User: The target is acyl carrier protein from Lysinibacillus, and the binder is a nanobody.

Target sequence: MDIREYVLTSLQEKHEIEKLENLDELNYVEEGYVDSFGLVQFVFDLEEQFNITFSDEEMMSKDFQIVGKLIQLIEDKLSNL

Starting nanobody: QVQLQESGGGLVQAGGSLRLSCAVSGITFPVSKDYWYRQAPGKQRELVAIIMESETGLYADSAKGRFTISRDNTKNTVYLQMDNLKPEDTAVYYCNALLDSRHYWGQGTQVTVSS

Predicted structure:
Amino acid sequence: MDIREYVLTSLQEKHEIEKLENLDELNYVEEGYVDSFGLVQFVFDLEEQFNITFSDEEMMSKDFQIVGKLIQLIEDKLSNL
Amino acid sequence: QVQLQESGGGLVQAGGSLRLSCAVSGITFPVSKDYWYRQAPGKQRELVAIIMESETGLYADSAKGRFTISRDNTKNTVYLQMDNLKPEDTAVYYCNALLDSRHYWGQGTQVTVSS
Repeated sequence: MDIREYVLTSLQEKHEIEKLENLDELNYVEEGYVDSFGLVQFVFDLEEQFNITFSDEEMMSKDFQIVGKLIQLIEDKLSNL
Repeated sequence: QVQLQESGGGLVQAGGSLRLSCAVSGITFPVSKDYWYRQAPGKQRELVAIIMESETGLYADSAKGRFTISRDNTKNTVYLQMDNLKPEDTAVYYCNALLDSRHYWGQGTQVTVSS
């Protein structure tokens, strides 16, 4: 499945995305698409979908909360397999 | 082969306590993250608690203040201490371990809380 499509679809299932421009710059945590526990569940879903893992350091980073940077991180992990 | 075995389930009266264990075998290095899920009849599996590499625990709202997740790396075992149990806690409880870029599931242990 396309990485970008999966990420955006998963976030839209919880809330309608109101901002259609610069979705790559969207901070989905600060905008309320997930809370702290929801983030853990979202990470679990990503890890199972793409057969990858995220470290605690990555999960707590600001960049992890930004759609475009999260997608890039997933792409980087898949390229390093 | 990596195997996860849950234990400690059973029948308990409301207000009681249970301690679930998840023993991980067939590994050469510590588990990085552990999860407890549960599934009640007719409901979807839900995340109850997670223990991070840092040993920080995170909890679902339904579990906060009553459940405690912990890890003993010398035994490769993760625990879920469940206090002040309620009938709505009745479910099959599953552990999941994240190691070597893979999630592994146990077979589950039944917890039944009578009113």

What is the site like?

Advisor: It is mostly helical, with the target's hydrophobic Phe37, Val40 and Phe44 near its acidic Glu47, Glu48 and Asp56. Numbering is sequential along each chain, with no antibody scheme. All structures and effects here come from structure prediction, so real binding may differ.

User: What does Ser54→Glu do in the nanobody's CDR2?

Advisor: Ser54 has no stable contact with the target. The mutation is predicted to be neutral, so the starting design remains the template, the best so far and the basis for each mutant. Glutamate finds no partner either.

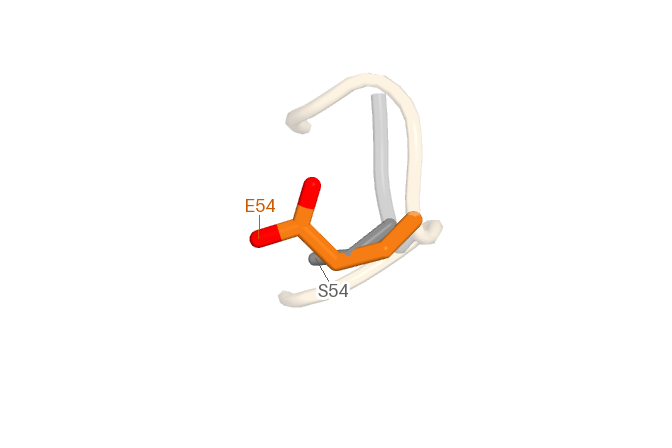
Ser54→Glu, with the old side chain gray and the new orange; target residues, otherwise blue, are too distant to appear. The close-ups each come from a single predicted structure, whose polar contacts are dashed; the text counts only contacts that most of the models share.

User: And Met52→Ile?

Advisor: Met52 also lacks a steady partner. This mutant is predicted to bind more weakly and is set aside. It cannot be placed reliably on the target, and the contacts do not explain why.

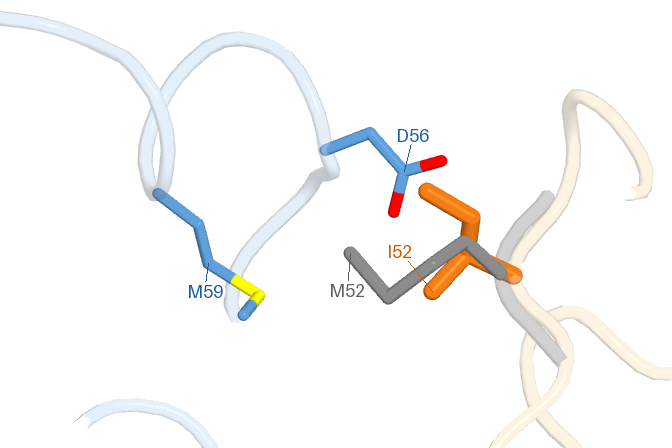
Met52→Ile, near target Asp56 and Met59.

User: What about Ile50→Val, Leu58→Ala, Arg102→Gly and His103→Glu together?

Advisor: Ile50 rests on target Val40, Leu58 on target Phe37, and Arg102 grazes target Thr53. His103 meets target Phe44 and hydrogen-bonds to target Glu47. The modelled interface deteriorates, with no dependable placement. Smaller side chains may uncover the hydrophobic patch, and glutamate may repel Glu47.

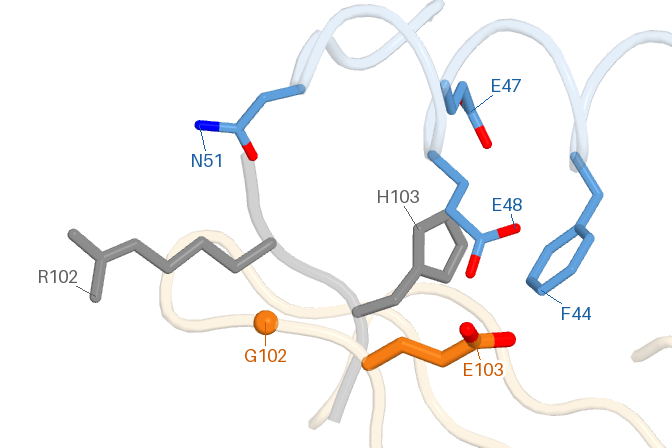
His103→Glu and Arg102→Gly, with target Phe44, Glu47 and Glu48.

User: How do Lys33→Tyr and Tyr35→Ile fare in CDR1?

Advisor: Lys33 forms a salt bridge with target Asp56, while Tyr35 lies against target Phe44. The pair is expected to hurt. The new contacts are uncertain, but losing either the charge or the ring at 35 could be responsible.

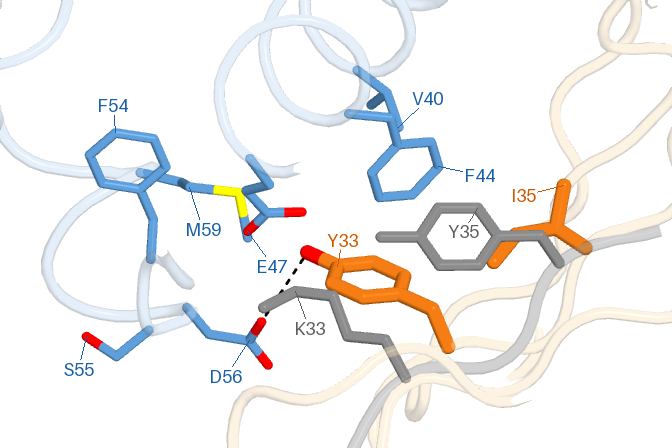
Lys33→Tyr and Tyr35→Ile, with target Phe44, Glu47 and Asp56.

User: And Leu58→Trp?

Advisor: Leu58 sits against target Phe37. Tryptophan is predicted to diminish binding. No convincing arrangement emerges, perhaps because the double ring is too bulky here.

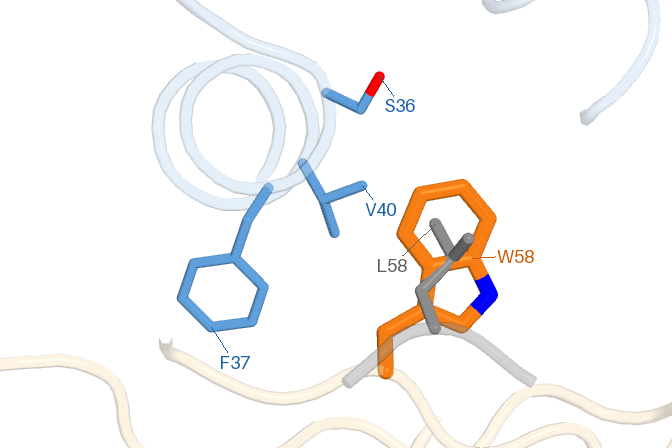
Leu58→Trp, with target Ser36, Phe37 and Val40.

User: What happens with Tyr59→Lys?

Advisor: Tyr59 only brushes target Phe37. The modelled interface improves, and this mutant becomes the template. Lys59 holds no steady contact, so the effect seems indirect. Nanobody Lys33 gains a salt bridge to target Glu47, nanobody Leu47 reaches target Val40, and nanobody Ser54 hydrogen-bonds to target Asp56. Nanobody His103 loses its hydrogen bond to Glu47.

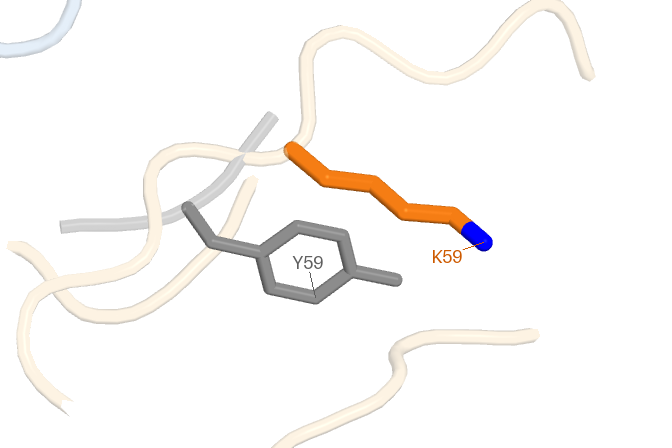
Tyr59→Lys, with no target residue near enough to draw.

User: What about Lys33→Gln with Ser101→Asn?

Advisor: Lys33 now pairs with target Glu47 and hydrogen-bonds to the backbone of target Phe54. Ser101, in CDR3, touches target Ile52 and hydrogen-bonds to target Thr53. The mutant is predicted to bind far more weakly, and its position is unresolved. Removing a positive charge beside an acid is a plausible cause, though asparagine may contribute.

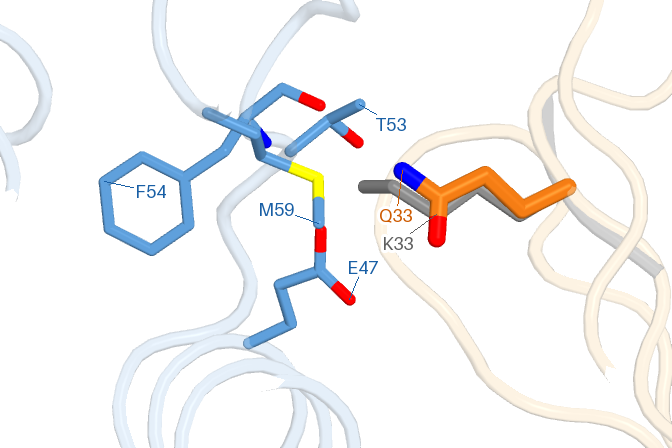
Lys33→Gln, with target Glu47, Thr53 and Phe54.

User: And Tyr35→Gln, Ser54→Arg, Leu98→Ile and Ser101→Phe?

Advisor: Tyr35 contacts target Phe44 and Glu47, Ser54 bonds to target Asp56, Leu98 leans on target Glu47 and Thr53, and Ser101 meets target Ile52 and Thr53. The set is predicted to be strongly deleterious. No trustworthy geometry results; disturbing several hydrogen bonds and an aromatic contact at once may be too much.

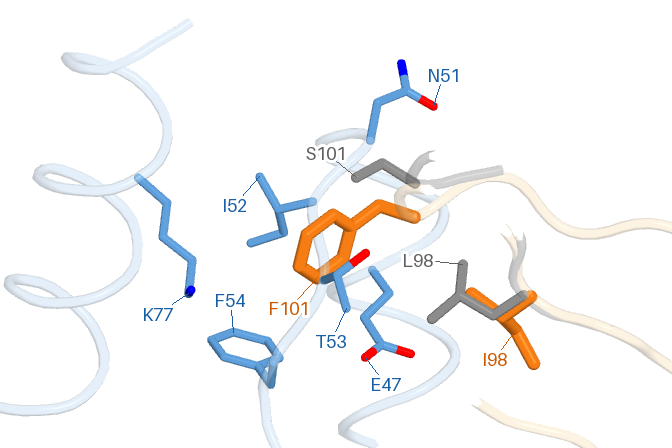
Ser101→Phe and Leu98→Ile, with target Glu47, Ile52 and Thr53.

User: How about Lys33→Arg, Met52→Phe, Leu58→Lys and Ser101→Glu?

Advisor: Lys33 holds target Glu47 and Phe54, and Met52 now lies against target Asp56 and Met59. Leu58 skims target Met59 and Met60, while Ser101 meets target Ile52 and Thr53. Together the mutations are predicted to boost binding, and all enter the template.

Arg33 bridges both Glu47 and Asp56 and keeps the backbone bond. Phe52 retains methionine's partners, Lys58 has no steady one, and Glu101 just grazes Thr53. In the nanobody framework, Arg45 pairs with target Glu48 and Leu47 engages target Gln41, although nanobody Tyr35, Tyr37 and Ser54 lose hydrogen bonds. Arginine's broad charged group probably suits the two acids, but its share cannot be isolated.

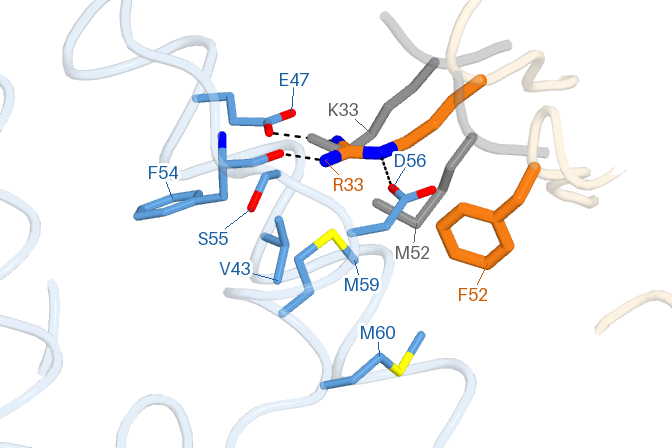
Lys33→Arg and Met52→Phe, with target Glu47, Phe54, Asp56 and Met59.

User: What do Glu53→Arg and Lys59→Tyr do?

Advisor: Neither old residue has a lasting contact. The pair is expected to help and is carried forward. Arg53 lightly touches target Asp56, and the restored Tyr59 brushes target Phe37. Nanobody Lys58 now lies along Phe37 and hydrogen-bonds to target Ser36, and nanobody Arg33 reaches target Met59. Meanwhile, nanobody Phe52 eases off Asp56 and nanobody Leu47 loses its backbone bond to target Gln41. Reversing a negative charge near Asp56 may explain the gain.

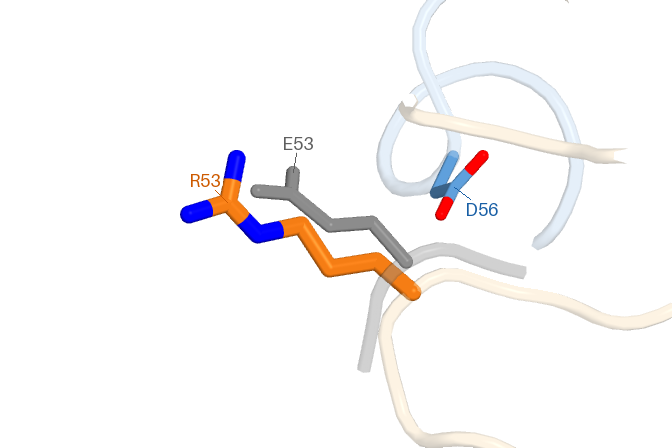
Glu53→Arg, with target Asp56.

User: And Tyr59→Phe with Leu98→Gly?

Advisor: Tyr59 is in faint contact with target Phe37, and Leu98 rests on target Thr53. The modelled interface deteriorates sharply. Phe59 keeps the faint contact, whereas Gly98 has none, suggesting that lost packing or a floppier CDR3 is to blame.

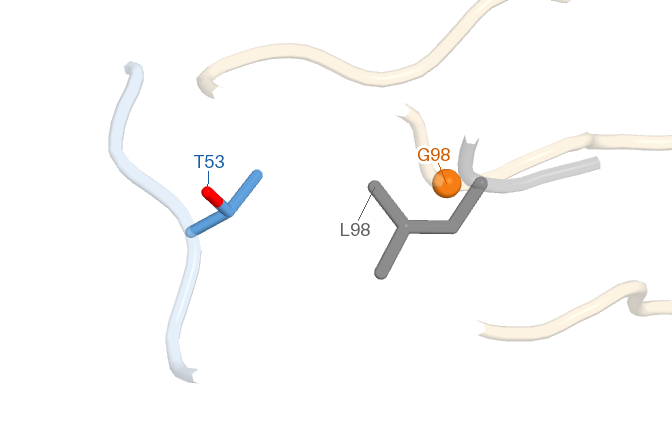
Leu98→Gly, with target Thr53.

User: What about Tyr35→Leu and Arg102→Ser?

Advisor: Tyr35 presses against target Phe44, and Arg102 skims target Thr53. This mutant is predicted to bind much more weakly. Both replacements keep those partners, so the contacts offer no clear explanation. Phe44 may prefer a flat ring to a branched neighbor.

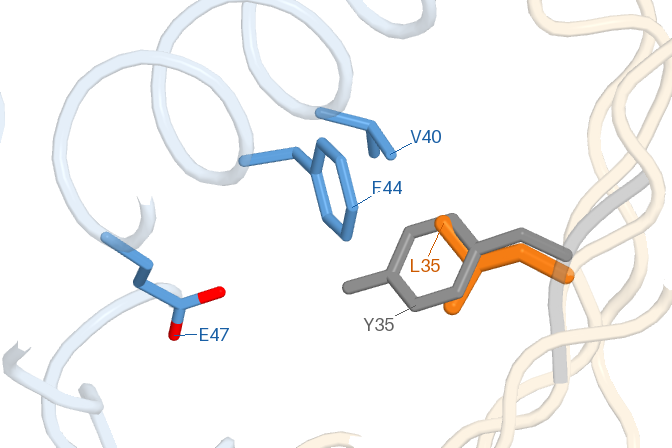
Tyr35→Leu, with target Val40, Phe44 and Glu47.

User: How do Tyr35→Phe, Lys58→Thr, Tyr59→Ile and Asn96→Asp fare?

Advisor: Tyr35 and Asn96 both touch target Phe44, Lys58 engages target Ser36 and Phe37, and Tyr59 grazes Phe37. The combination is expected to hurt badly, leaving no reliable placement. Threonine may lack lysine's reach, and aspartate puts a negative charge beside a hydrophobic ring on an acidic surface.

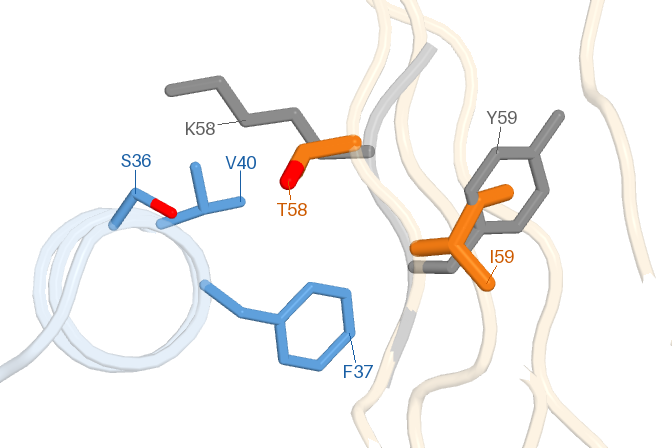
Lys58→Thr and Tyr59→Ile, with target Ser36, Phe37 and Val40.

User: And Arg33→Glu, Tyr35→Phe, Phe52→Trp and Arg53→Leu?

Advisor: Arg33 bridges target Glu47 and Asp56, Tyr35 meets target Phe44, and Phe52 and Arg53 make only glancing contacts, including with Asp56. These mutations are predicted to diminish binding greatly. The arrangement is uncertain, but a glutamate between two acids would likely be repelled.

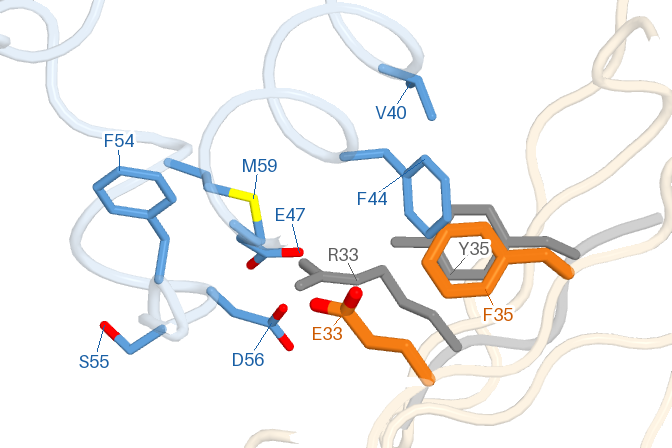
Arg33→Glu and Tyr35→Phe, with target Phe44, Glu47 and Asp56.

User: What happens with Asp34→Thr and Leu99→Ile?

Advisor: Neither residue steadily touches the target. The pair is predicted to be beneficial and joins the template. The new side chains also lack partners, so contacts do not explain it. Removing a negative charge or subtly reshaping the loops might matter.

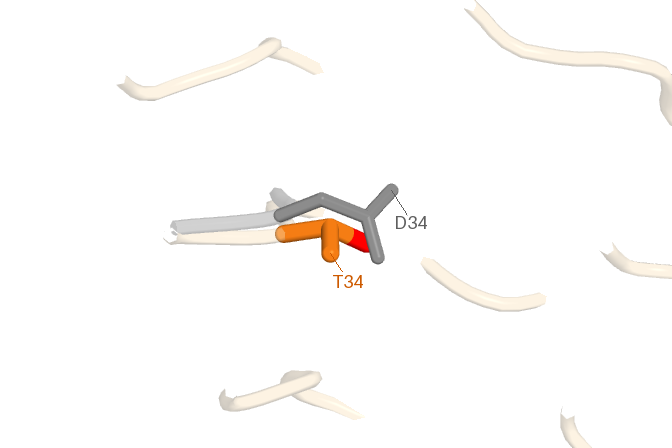
Asp34→Thr, with no target residue within drawing range.

User: What about Arg33→Gly, Arg53→Asn, Lys58→Ala and Asn96→Arg?

Advisor: Arg33 engages target Glu47, Phe54, Asp56 and Met59, and Arg53 brushes Asp56. Lys58 holds target Ser36 and Phe37, and Asn96 touches target Phe44. The modelled interface deteriorates severely, with no clear docking position. Losing Arg33's salt bridges probably contributes, and Arg96 may crowd Phe44.

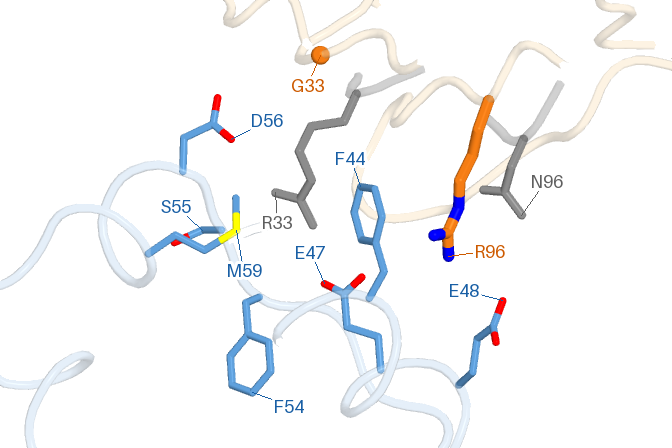
Arg33→Gly and Asn96→Arg, with target Phe44, Glu47 and Asp56.

User: And Phe29→Gly with Thr56→Pro?

Advisor: Both lack stable target contacts. Predicted binding is essentially unchanged, so the template stays. The replacements find no partners, and although nanobody Arg33 loses its packing against target Asp56, that seems to matter little.

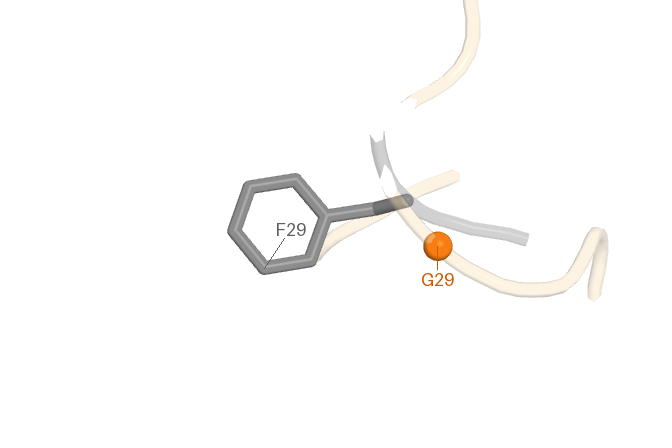
Phe29→Gly, with no target residue close enough to show.

User: Which design is best overall?

Advisor: It is the template carrying Lys33→Arg, Asp34→Thr, Met52→Phe, Glu53→Arg, Leu58→Lys, Leu99→Ile and Ser101→Glu, with position 59 back to tyrosine. It is predicted to bind far more tightly than the start, and its interface is modelled with confidence.

Final nanobody: QVQLQESGGGLVQAGGSLRLSCAVSGITFPVSRTYWYRQAPGKQRELVAIIFRSETGKYADSAKGRFTISRDNTKNTVYLQMDNLKPEDTAVYYCNALIDERHYWGQGTQVTVSS

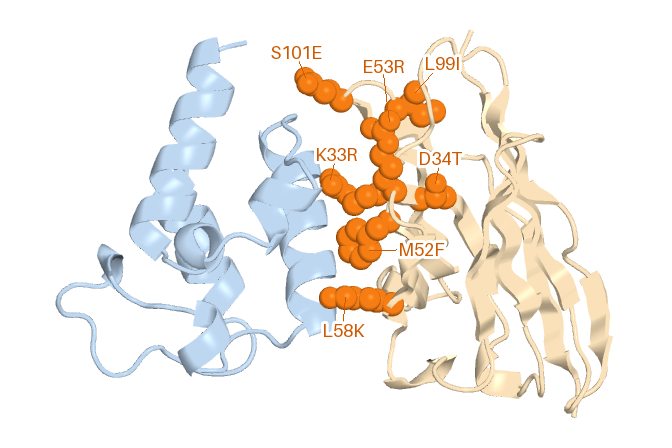
The final complex, with the target pale blue, the nanobody pale orange and the changed side chains as orange spheres.

User: What does this target want from a binder?

Advisor: The predictions favor a covered hydrophobic patch with positive charges around it. Target Phe44 is surrounded by nanobody Tyr35, Tyr37, Asn96, His103 and Trp105, a largely aromatic group. Nanobody Leu47, Ile50 and Ala60 give nonpolar cover to target Phe37 and Val40, helped by a long lysine at 58 that also reaches target Ser36. Nanobody Leu98 supplies bulk against target Thr53.

For the acids, the favored nanobody has arginine at 33, spanning target Glu47 and Asp56, and at 45, facing target Glu48.

The predictions argue against removing the positive charge at nanobody position 33, replacing Tyr35, putting tryptophan or a small residue at 58, reducing Leu98 to glycine, or adding charge at 96 or an acid at 103. Most of these warnings rest on combined mutations, so the blame on any single position is an inference.